Designing a minibinder against a winged helix-turn-helix regulator

The target is a winged helix-turn-helix transcriptional regulator from Actinomycetota, possibly one domain of a larger protein. Its site is mostly helical and brings together hydrophobic and charged residues from both ends of the chain.

The target sequence is: MDALQVIAEPRRRQILSLIWDRELPAAEIAAEFDVTFGAVSQHLAVLREAEFVSVRKDGNKRYYRADQDRLAPFKDVLEAMWGAALRELADNIESDEGTA

The starting binder, 93 residues long, is: SLEFAEYFPSPELRELGREMEEIMRELPGASPEEREELRRRARELARRALRLPERNPFVQFGVLILLAGYYALFVDKEKGEELARRVEEAYRQ

Backbone model:
Amino acid sequence: MDALQVIAEPRRRQILSLIWDRELPAAEIAAEFDVTFGAVSQHLAVLREAEFVSVRKDGNKRYYRADQDRLAPFKDVLEAMWGAALRELADNIESDEGTA
Amino acid sequence: SLEFAEYFPSPELRELGREMEEIMRELPGASPEEREELRRRARELARRALRLPERNPFVQFGVLILLAGYYALFVDKEKGEELARRVEEAYRQ
């Protein structure tokens, strides 16, 4: 399965966002989305095979974290676009006399 | 329910997306007064999205999509649609 097919699934994107800069065991990931442990485990297996997540074992627990280096091309393009989007909104806010 | 917002990765972002979808549904046929209220609501959603502290690319993608929607509906249709295309192209790569 190529990278586009892996991240086309919305649940896998939600999982990657949740564990982007922290580690969680599968049970806590499942609890966040109110889905079964089995459903999350299947998504994590796909993500792990694609190397989008890394696994750290501590005793009998597995902690999952997004592999930011593996996803760097996606990250870098969006970060470059982020600054442009903020500039467009700043111009809109000034024209609308926006106040908080 | 609308499926677009369910693609967003965090609970707060999903709520903002659902509110924007509601605005989009109400906009056709809105009176001038109703349209201005919808604009104010959409602008506030865009401001809330910008204030999310999240740095991960999946949240950034959702924020940029919401901003493009606000821009296309209420500010400049061509620029908003161009921003949406650029965000979606980045997603493919």

All structures here are computed, so every effect on binding is a prediction and not a measurement. Each round modifies the running best, and only a superior variant replaces it.

Round 1 makes the loop substitution Pro9Glu in the starting binder, which has no reliable placement on the target and thus no known contacts. The variant is inferior by the score. It too is unplaced, leaving no structural explanation.

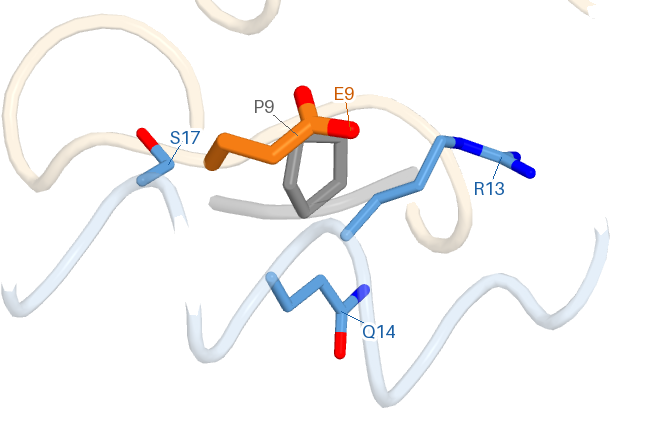
Pro9Glu is shown with the old side chain in gray, the new in orange, and target Arg13, Gln14 and Ser17 in blue. Dashes in these pictures mark polar contacts in a single prediction; a bond that most other predictions lack is treated as absent in the text.

Round 2 tries Phe58Ala, removing from binder helix 3 a ring whose partners are unknown. By the score, the result is inferior. Placement stays uncertain, so lost hydrophobic surface is only a possible cause.

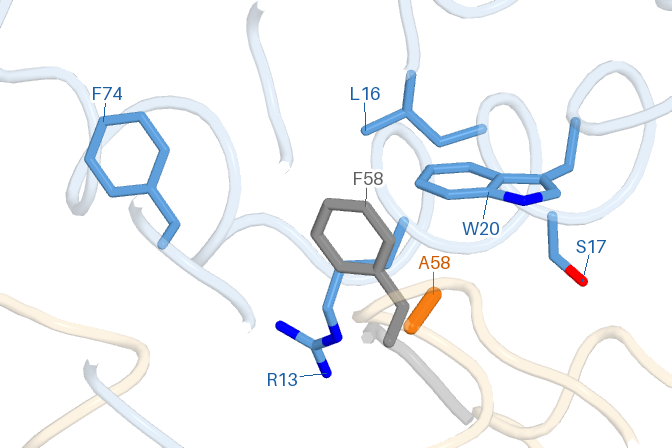
Phe58Ala appears with target Arg13, Leu16, Trp20 and Phe74.

Round 3 makes Arg39Lys in binder helix 2, again with no contacts to consult. The score is essentially unchanged. The positive charge is conserved, and no dependable binding mode emerges.

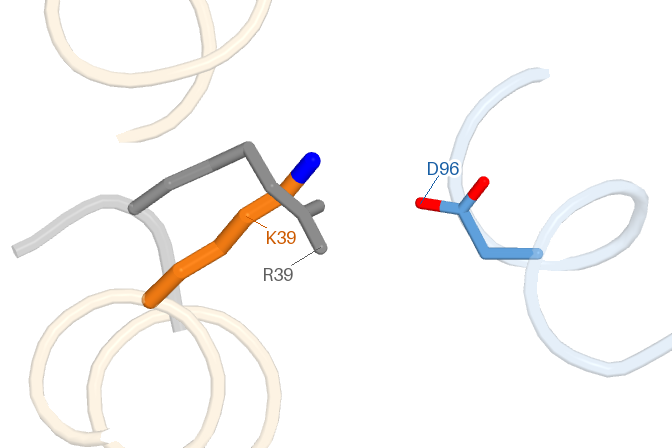
Arg39Lys appears with target Asp96.

Round 4 combines Pro9Val/Ala90Trp, in a loop and helix 4 of the still unplaced binder. The pair is superior by the score and becomes the running best. A defined complex appears, with Val9 against target Arg13, Gln14 and Ser17, and Trp90 against target Phe74, Val77 and Met81. The broad indole plausibly anchors the binder on that hydrophobic patch, though this round cannot apportion credit.

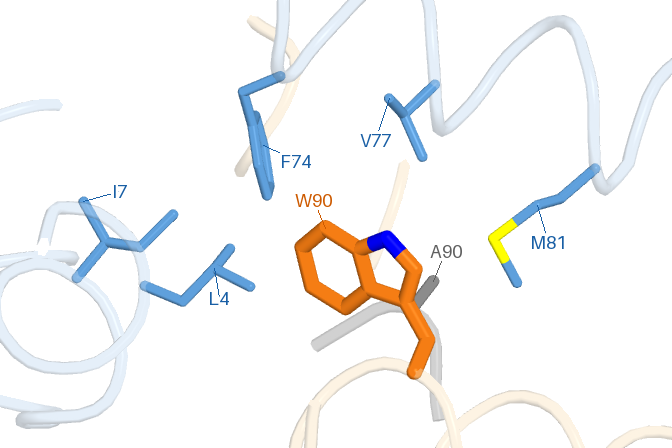
Ala90Trp appears with target Phe74, Val77 and Met81, the old binder overlaid on the new pose.

Round 5 introduces Arg47Pro in helix 2, where the arginine forms a salt bridge with target Glu94. This is inferior by the score, and the placement becomes unreliable. Proline removes the charge and probably also distorts the helix, since it cannot donate a backbone hydrogen bond.

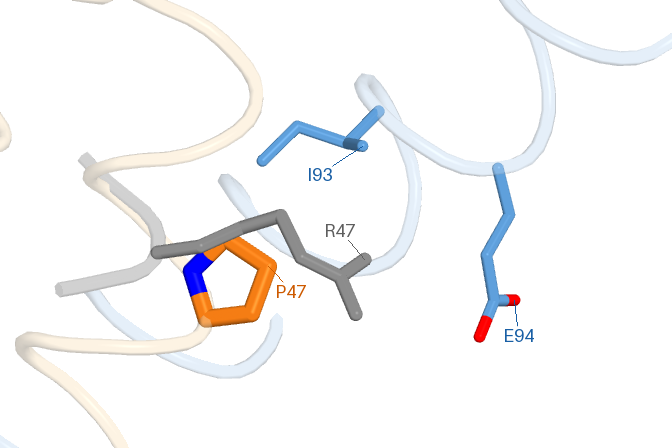
Arg47Pro appears with target Ile93 and Glu94.

Round 6 tests Phe58Tyr on a ring that rests against target Arg13, Leu16, Trp20 and Phe74. The variant is far inferior by the score and has no convincing pose. This largely nonpolar pocket may offer the added hydroxyl neither room nor a partner.

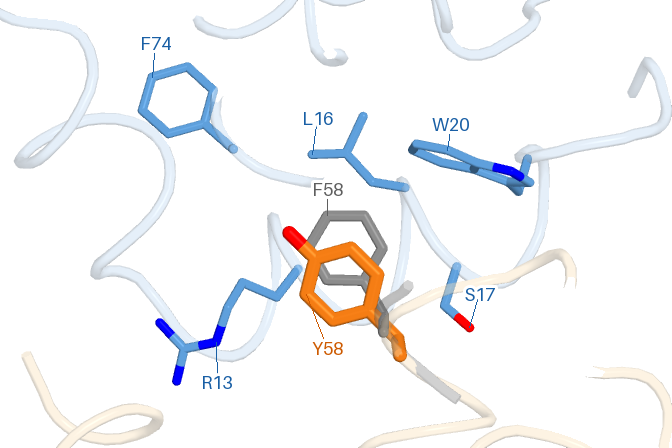
Phe58Tyr appears with target Arg13, Leu16, Trp20 and Phe74.

Round 7 probes the same pocket with Phe58Val. It too is far inferior by the score, with no settled placement. Valine is hydrophobic but short and less suited to helices, which suggests that shape matters here as well as polarity.

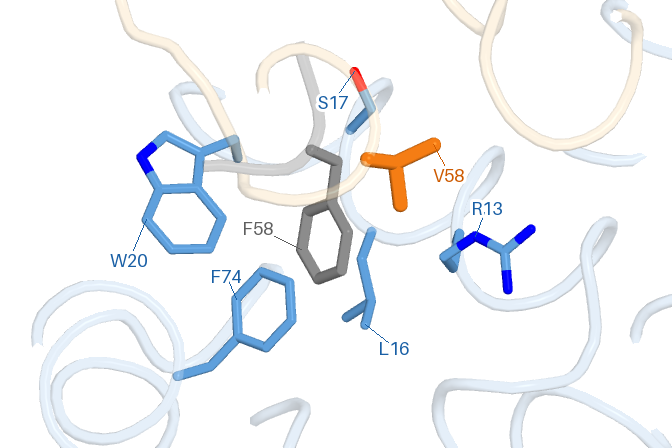
Phe58Val, overlaid on the earlier pose, appears with target Arg13, Leu16, Trp20 and Phe74.

Round 8 makes Glu6Leu/Glu36Asp. Binder Glu6, in a loop, touches target Pro10 and holds target Arg13 through a salt bridge and a backbone hydrogen bond; Glu36, in helix 2, has no lasting target contact. The pair is inferior by the score and cannot be placed reliably. A lost salt bridge alone is an uncertain explanation, since leucine's hydrophobicity or aspartate's weaker helix preference could also matter.

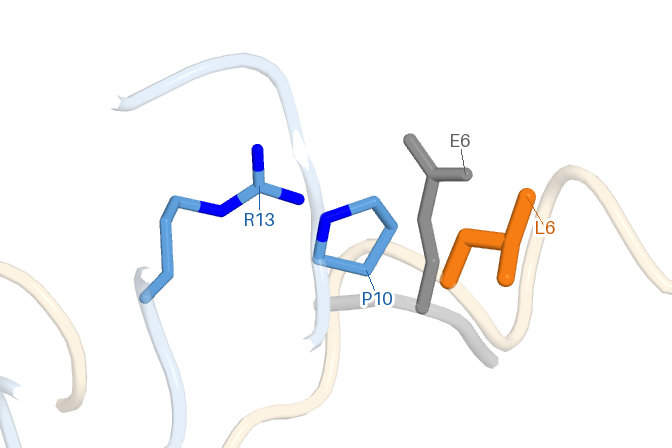
Glu6Leu appears with target Pro10 and Arg13.

Round 9 tries Glu36Val/Gln93Ile, replacing the same uninvolved glutamate and the binder's terminal residue, which grazes target Leu4. The score stays about level. Val36 finds no steady partner, and the new isoleucine still only grazes Leu4. Contacts gained and lost elsewhere may cancel, and neither substitution is kept.

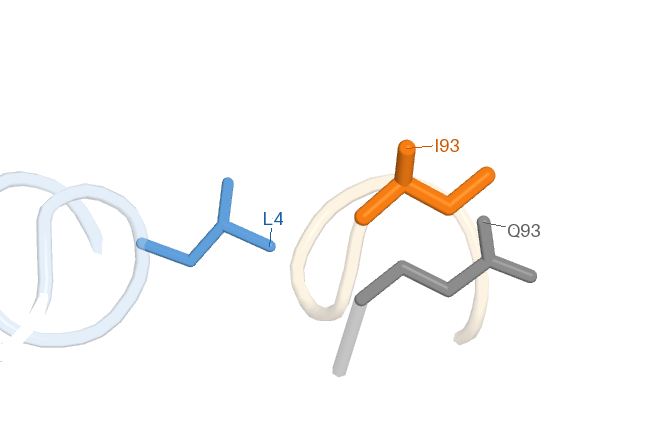
Gln93Ile appears with target Leu4, the old binder overlaid on the new pose.

Round 10 makes Arg39Met, where the arginine now pairs with target Asp96. By the score it is inferior, and the pose becomes doubtful. Positive charge may be useful here, consistent with the neutral lysine result, although that came from an unplaced design.

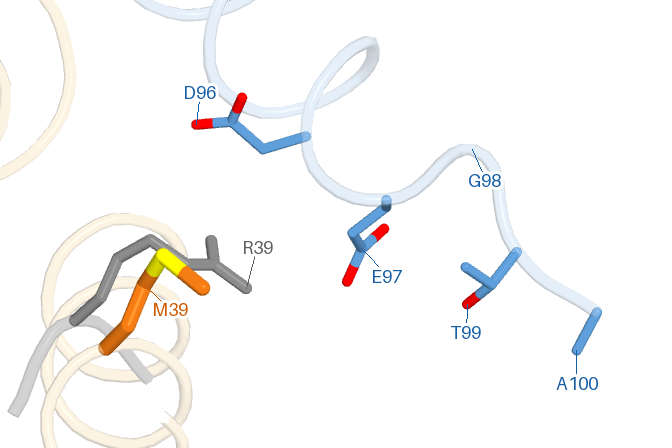
Arg39Met appears with target Asp96 through Ala100.

Round 11 combines Glu36Arg/Leu64Ala. Binder Glu36 has no steady partner, while Leu64, in helix 3, lies against target Trp82 and Leu86. The combination is inferior by the score and lacks a trustworthy pose. Lost leucine packing is a likely cause, but the charge reversal cannot be excluded.

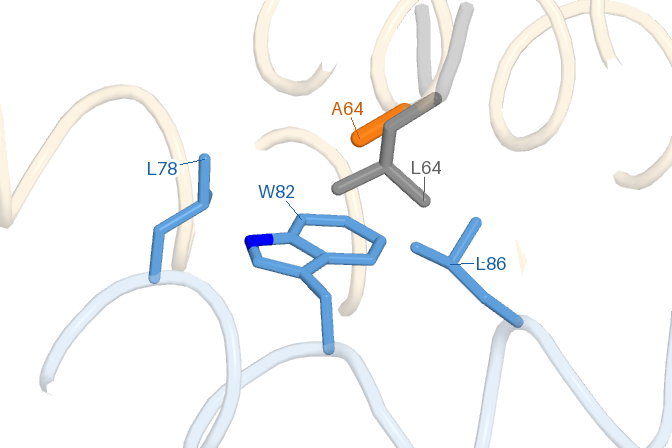
Leu64Ala appears with target Leu78, Trp82 and Leu86.

Round 12 introduces Phe61Leu in helix 3, where the ring meets target Leu78. The variant is superior by the score and is carried forward. Leu61 only brushes Leu78, while binder Phe58 gains contact with target Ile7. The smaller side chain may let that neighboring ring settle more deeply.

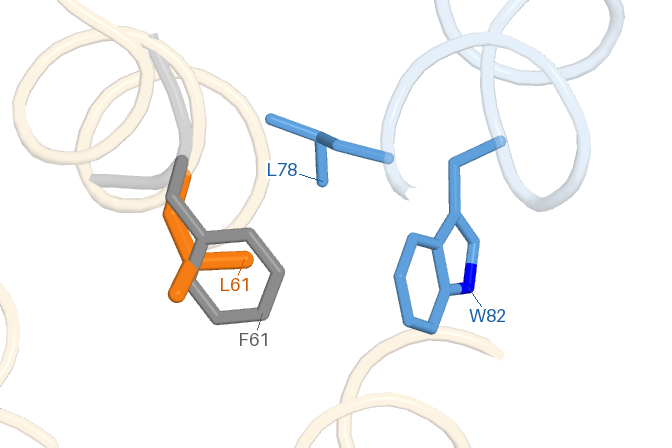
Phe61Leu appears with target Leu78 and Trp82.

Round 13 makes the reversion Trp90Ala, removing an indole that touches target Leu4, Phe74, Val77, Met81 and Trp82. It is inferior by the score. The binder shifts, Ala90 meets target Leu78, and binder Phe58 loses target Ile7. This single substitution supports an anchoring role for the tryptophan.

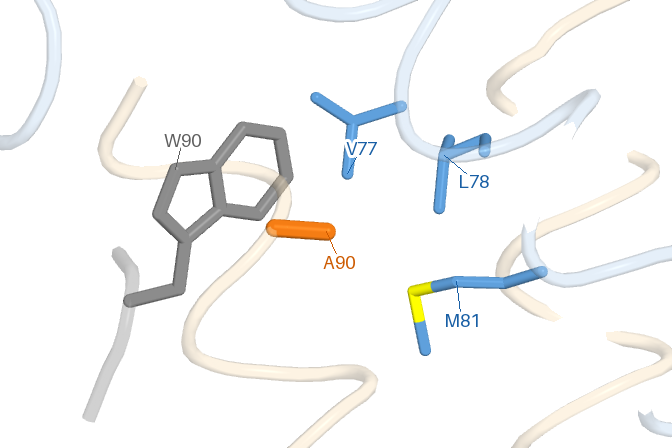
Trp90Ala appears with target Val77, Leu78 and Met81, the old binder overlaid on the new pose.

Round 14 tests Phe58Pro/Trp90Arg, replacing two binder rings that occupy the hydrophobic surface around target Phe74. The result is far inferior by the score, with no credible placement. Losing the phenyl ring and bringing a charge to a nonpolar patch could each contribute.

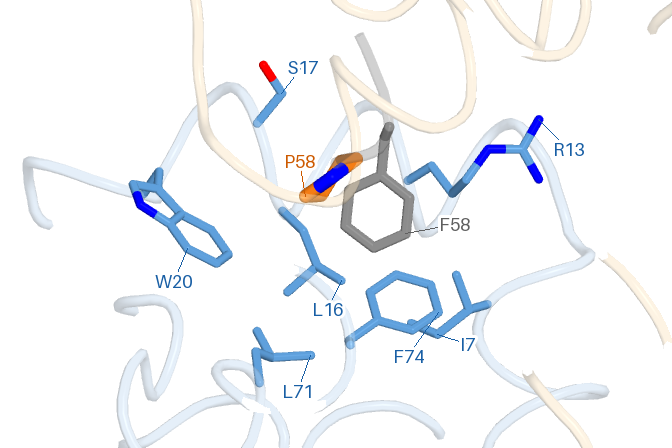
Phe58Pro appears with target Ile7, Arg13, Leu16, Trp20 and Phe74.

Round 15 makes Glu6Arg, reversing the charge that lies beside target Pro10 and pairs with target Arg13. The score is comparable, so Glu6 stays. Arg6 touches Pro10 and makes a backbone hydrogen bond to Arg13 despite the like charges. The salt bridge therefore seems dispensable.

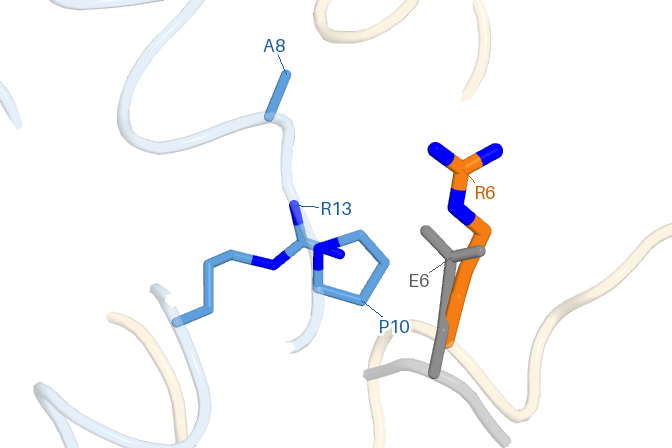
Glu6Arg appears with target Ala8, Pro10 and Arg13.

Round 16 tries Ala46Ile in helix 2, facing target Ile93. The variant roughly ties by the score and is not retained. Isoleucine meets the same partner, while elsewhere the binder gains some packing and loses its salt bridge to target Glu88. The extra bulk apparently brings no net benefit.

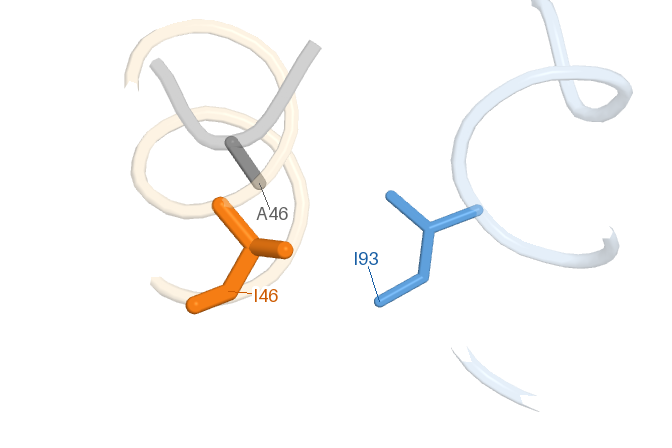
Ala46Ile appears with target Ile93.

Round 17 introduces Tyr91Leu in helix 4, where tyrosine presses against target Ile7, Ala8, Arg13 and Phe74. This is far superior by the score and becomes the running best. Leu91 touches those residues and target Leu4 only lightly. The contacts alone do not explain the gain; perhaps leucine relieves crowding or avoids burying a hydroxyl.

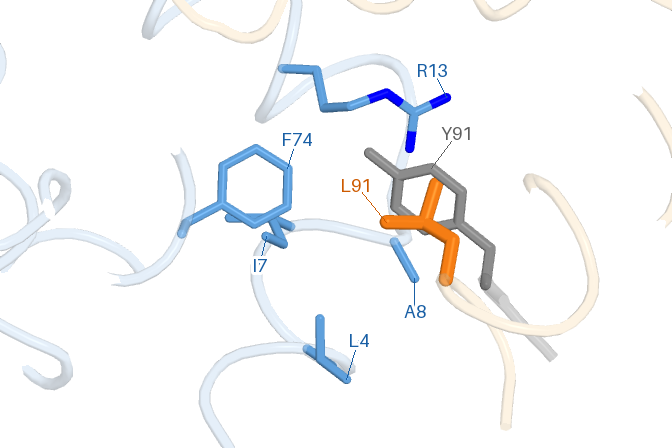
Tyr91Leu appears with target Leu4, Ile7, Ala8, Arg13 and Phe74.

Round 18 repeats Trp90Ala beside the new leucine, with the indole covering the same target residues as in round 13. Now the reversion is far inferior by the score. Ala90 merely skims target Phe74, Val77 and Leu78, and binder helix 2 loses contacts with target Ile93 and Glu94. The tryptophan seems to help position even distant parts of the interface.

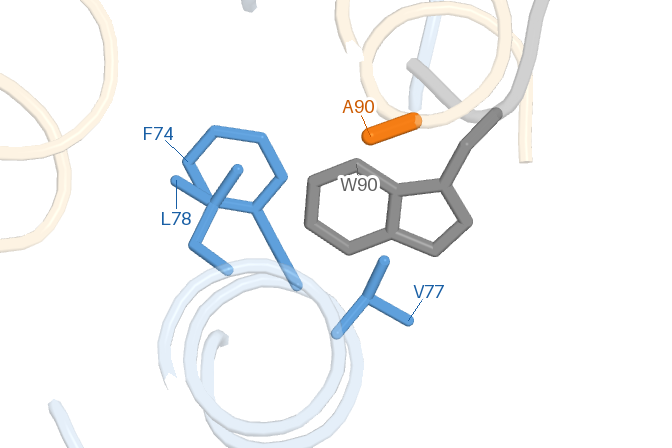
Trp90Ala appears with target Phe74, Val77 and Leu78.

Round 19 makes Val9Asp/Leu83Phe. Binder Val9 sits against target Arg13, Gln14 and Ser17, while Leu83, in helix 4, lightly touches target Trp82, Ala85 and Leu89. By the score, the pair is far inferior. Yet Asp9 gains a salt bridge to Arg13 and a backbone hydrogen bond to Ser17, and Phe83 rests on Ala85, though binder Leu67 loses target Ile93. Stripping water from an acid at position 9 may cost more than it returns, which would fit round 1, but the larger ring could also be responsible.

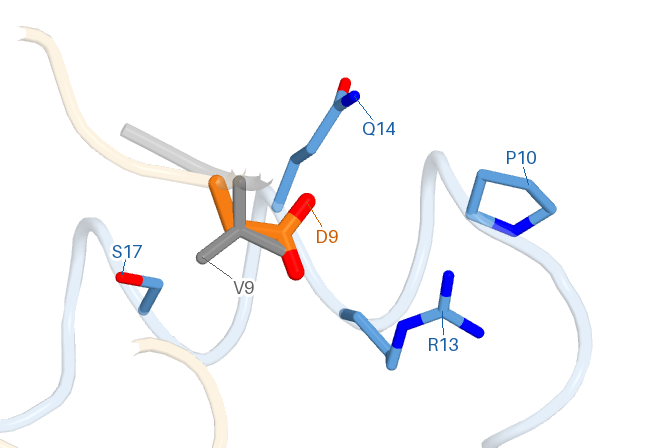
Val9Asp appears with target Pro10, Arg13, Gln14 and Ser17.

The overall best is the round 17 design, carrying Pro9Val/Phe61Leu/Ala90Trp/Tyr91Leu. It is far superior to the start by the score, and its interface is predicted with confidence.

Its sequence is: SLEFAEYFVSPELRELGREMEEIMRELPGASPEEREELRRRARELARRALRLPERNPFVQLGVLILLAGYYALFVDKEKGEELARRVEEWLRQ

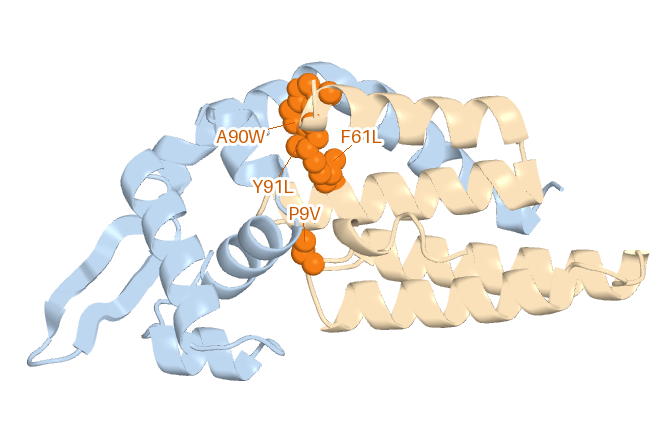
The final complex shows the target in pale blue, the binder in pale orange, and side chains changed from the start as orange spheres.

The predictions favor two aromatic anchors on the binder: Phe58 among target Ile7, Arg13, Leu16, Trp20 and Phe74, and Trp90 across target Leu4, Phe74, Val77, Met81 and Trp82. Beside these anchors, at binder positions 61 and 91, they prefer leucine to the original rings. Binder Val9 and Leu64 add nonpolar packing, although their support comes from paired substitutions. On helix 2, the predictions favor keeping Arg47 opposite target Glu94 and a positive charge at position 39, even though the latter makes no steady contact in the final model.

Binder positions 6, 36, 46 and 93 each tolerate at least one alternative without gain. For predicted binding, the changes to avoid are shrinking either anchor, adding a hydroxyl at position 58, placing proline at position 47 and, less certainly, putting an acid at position 9.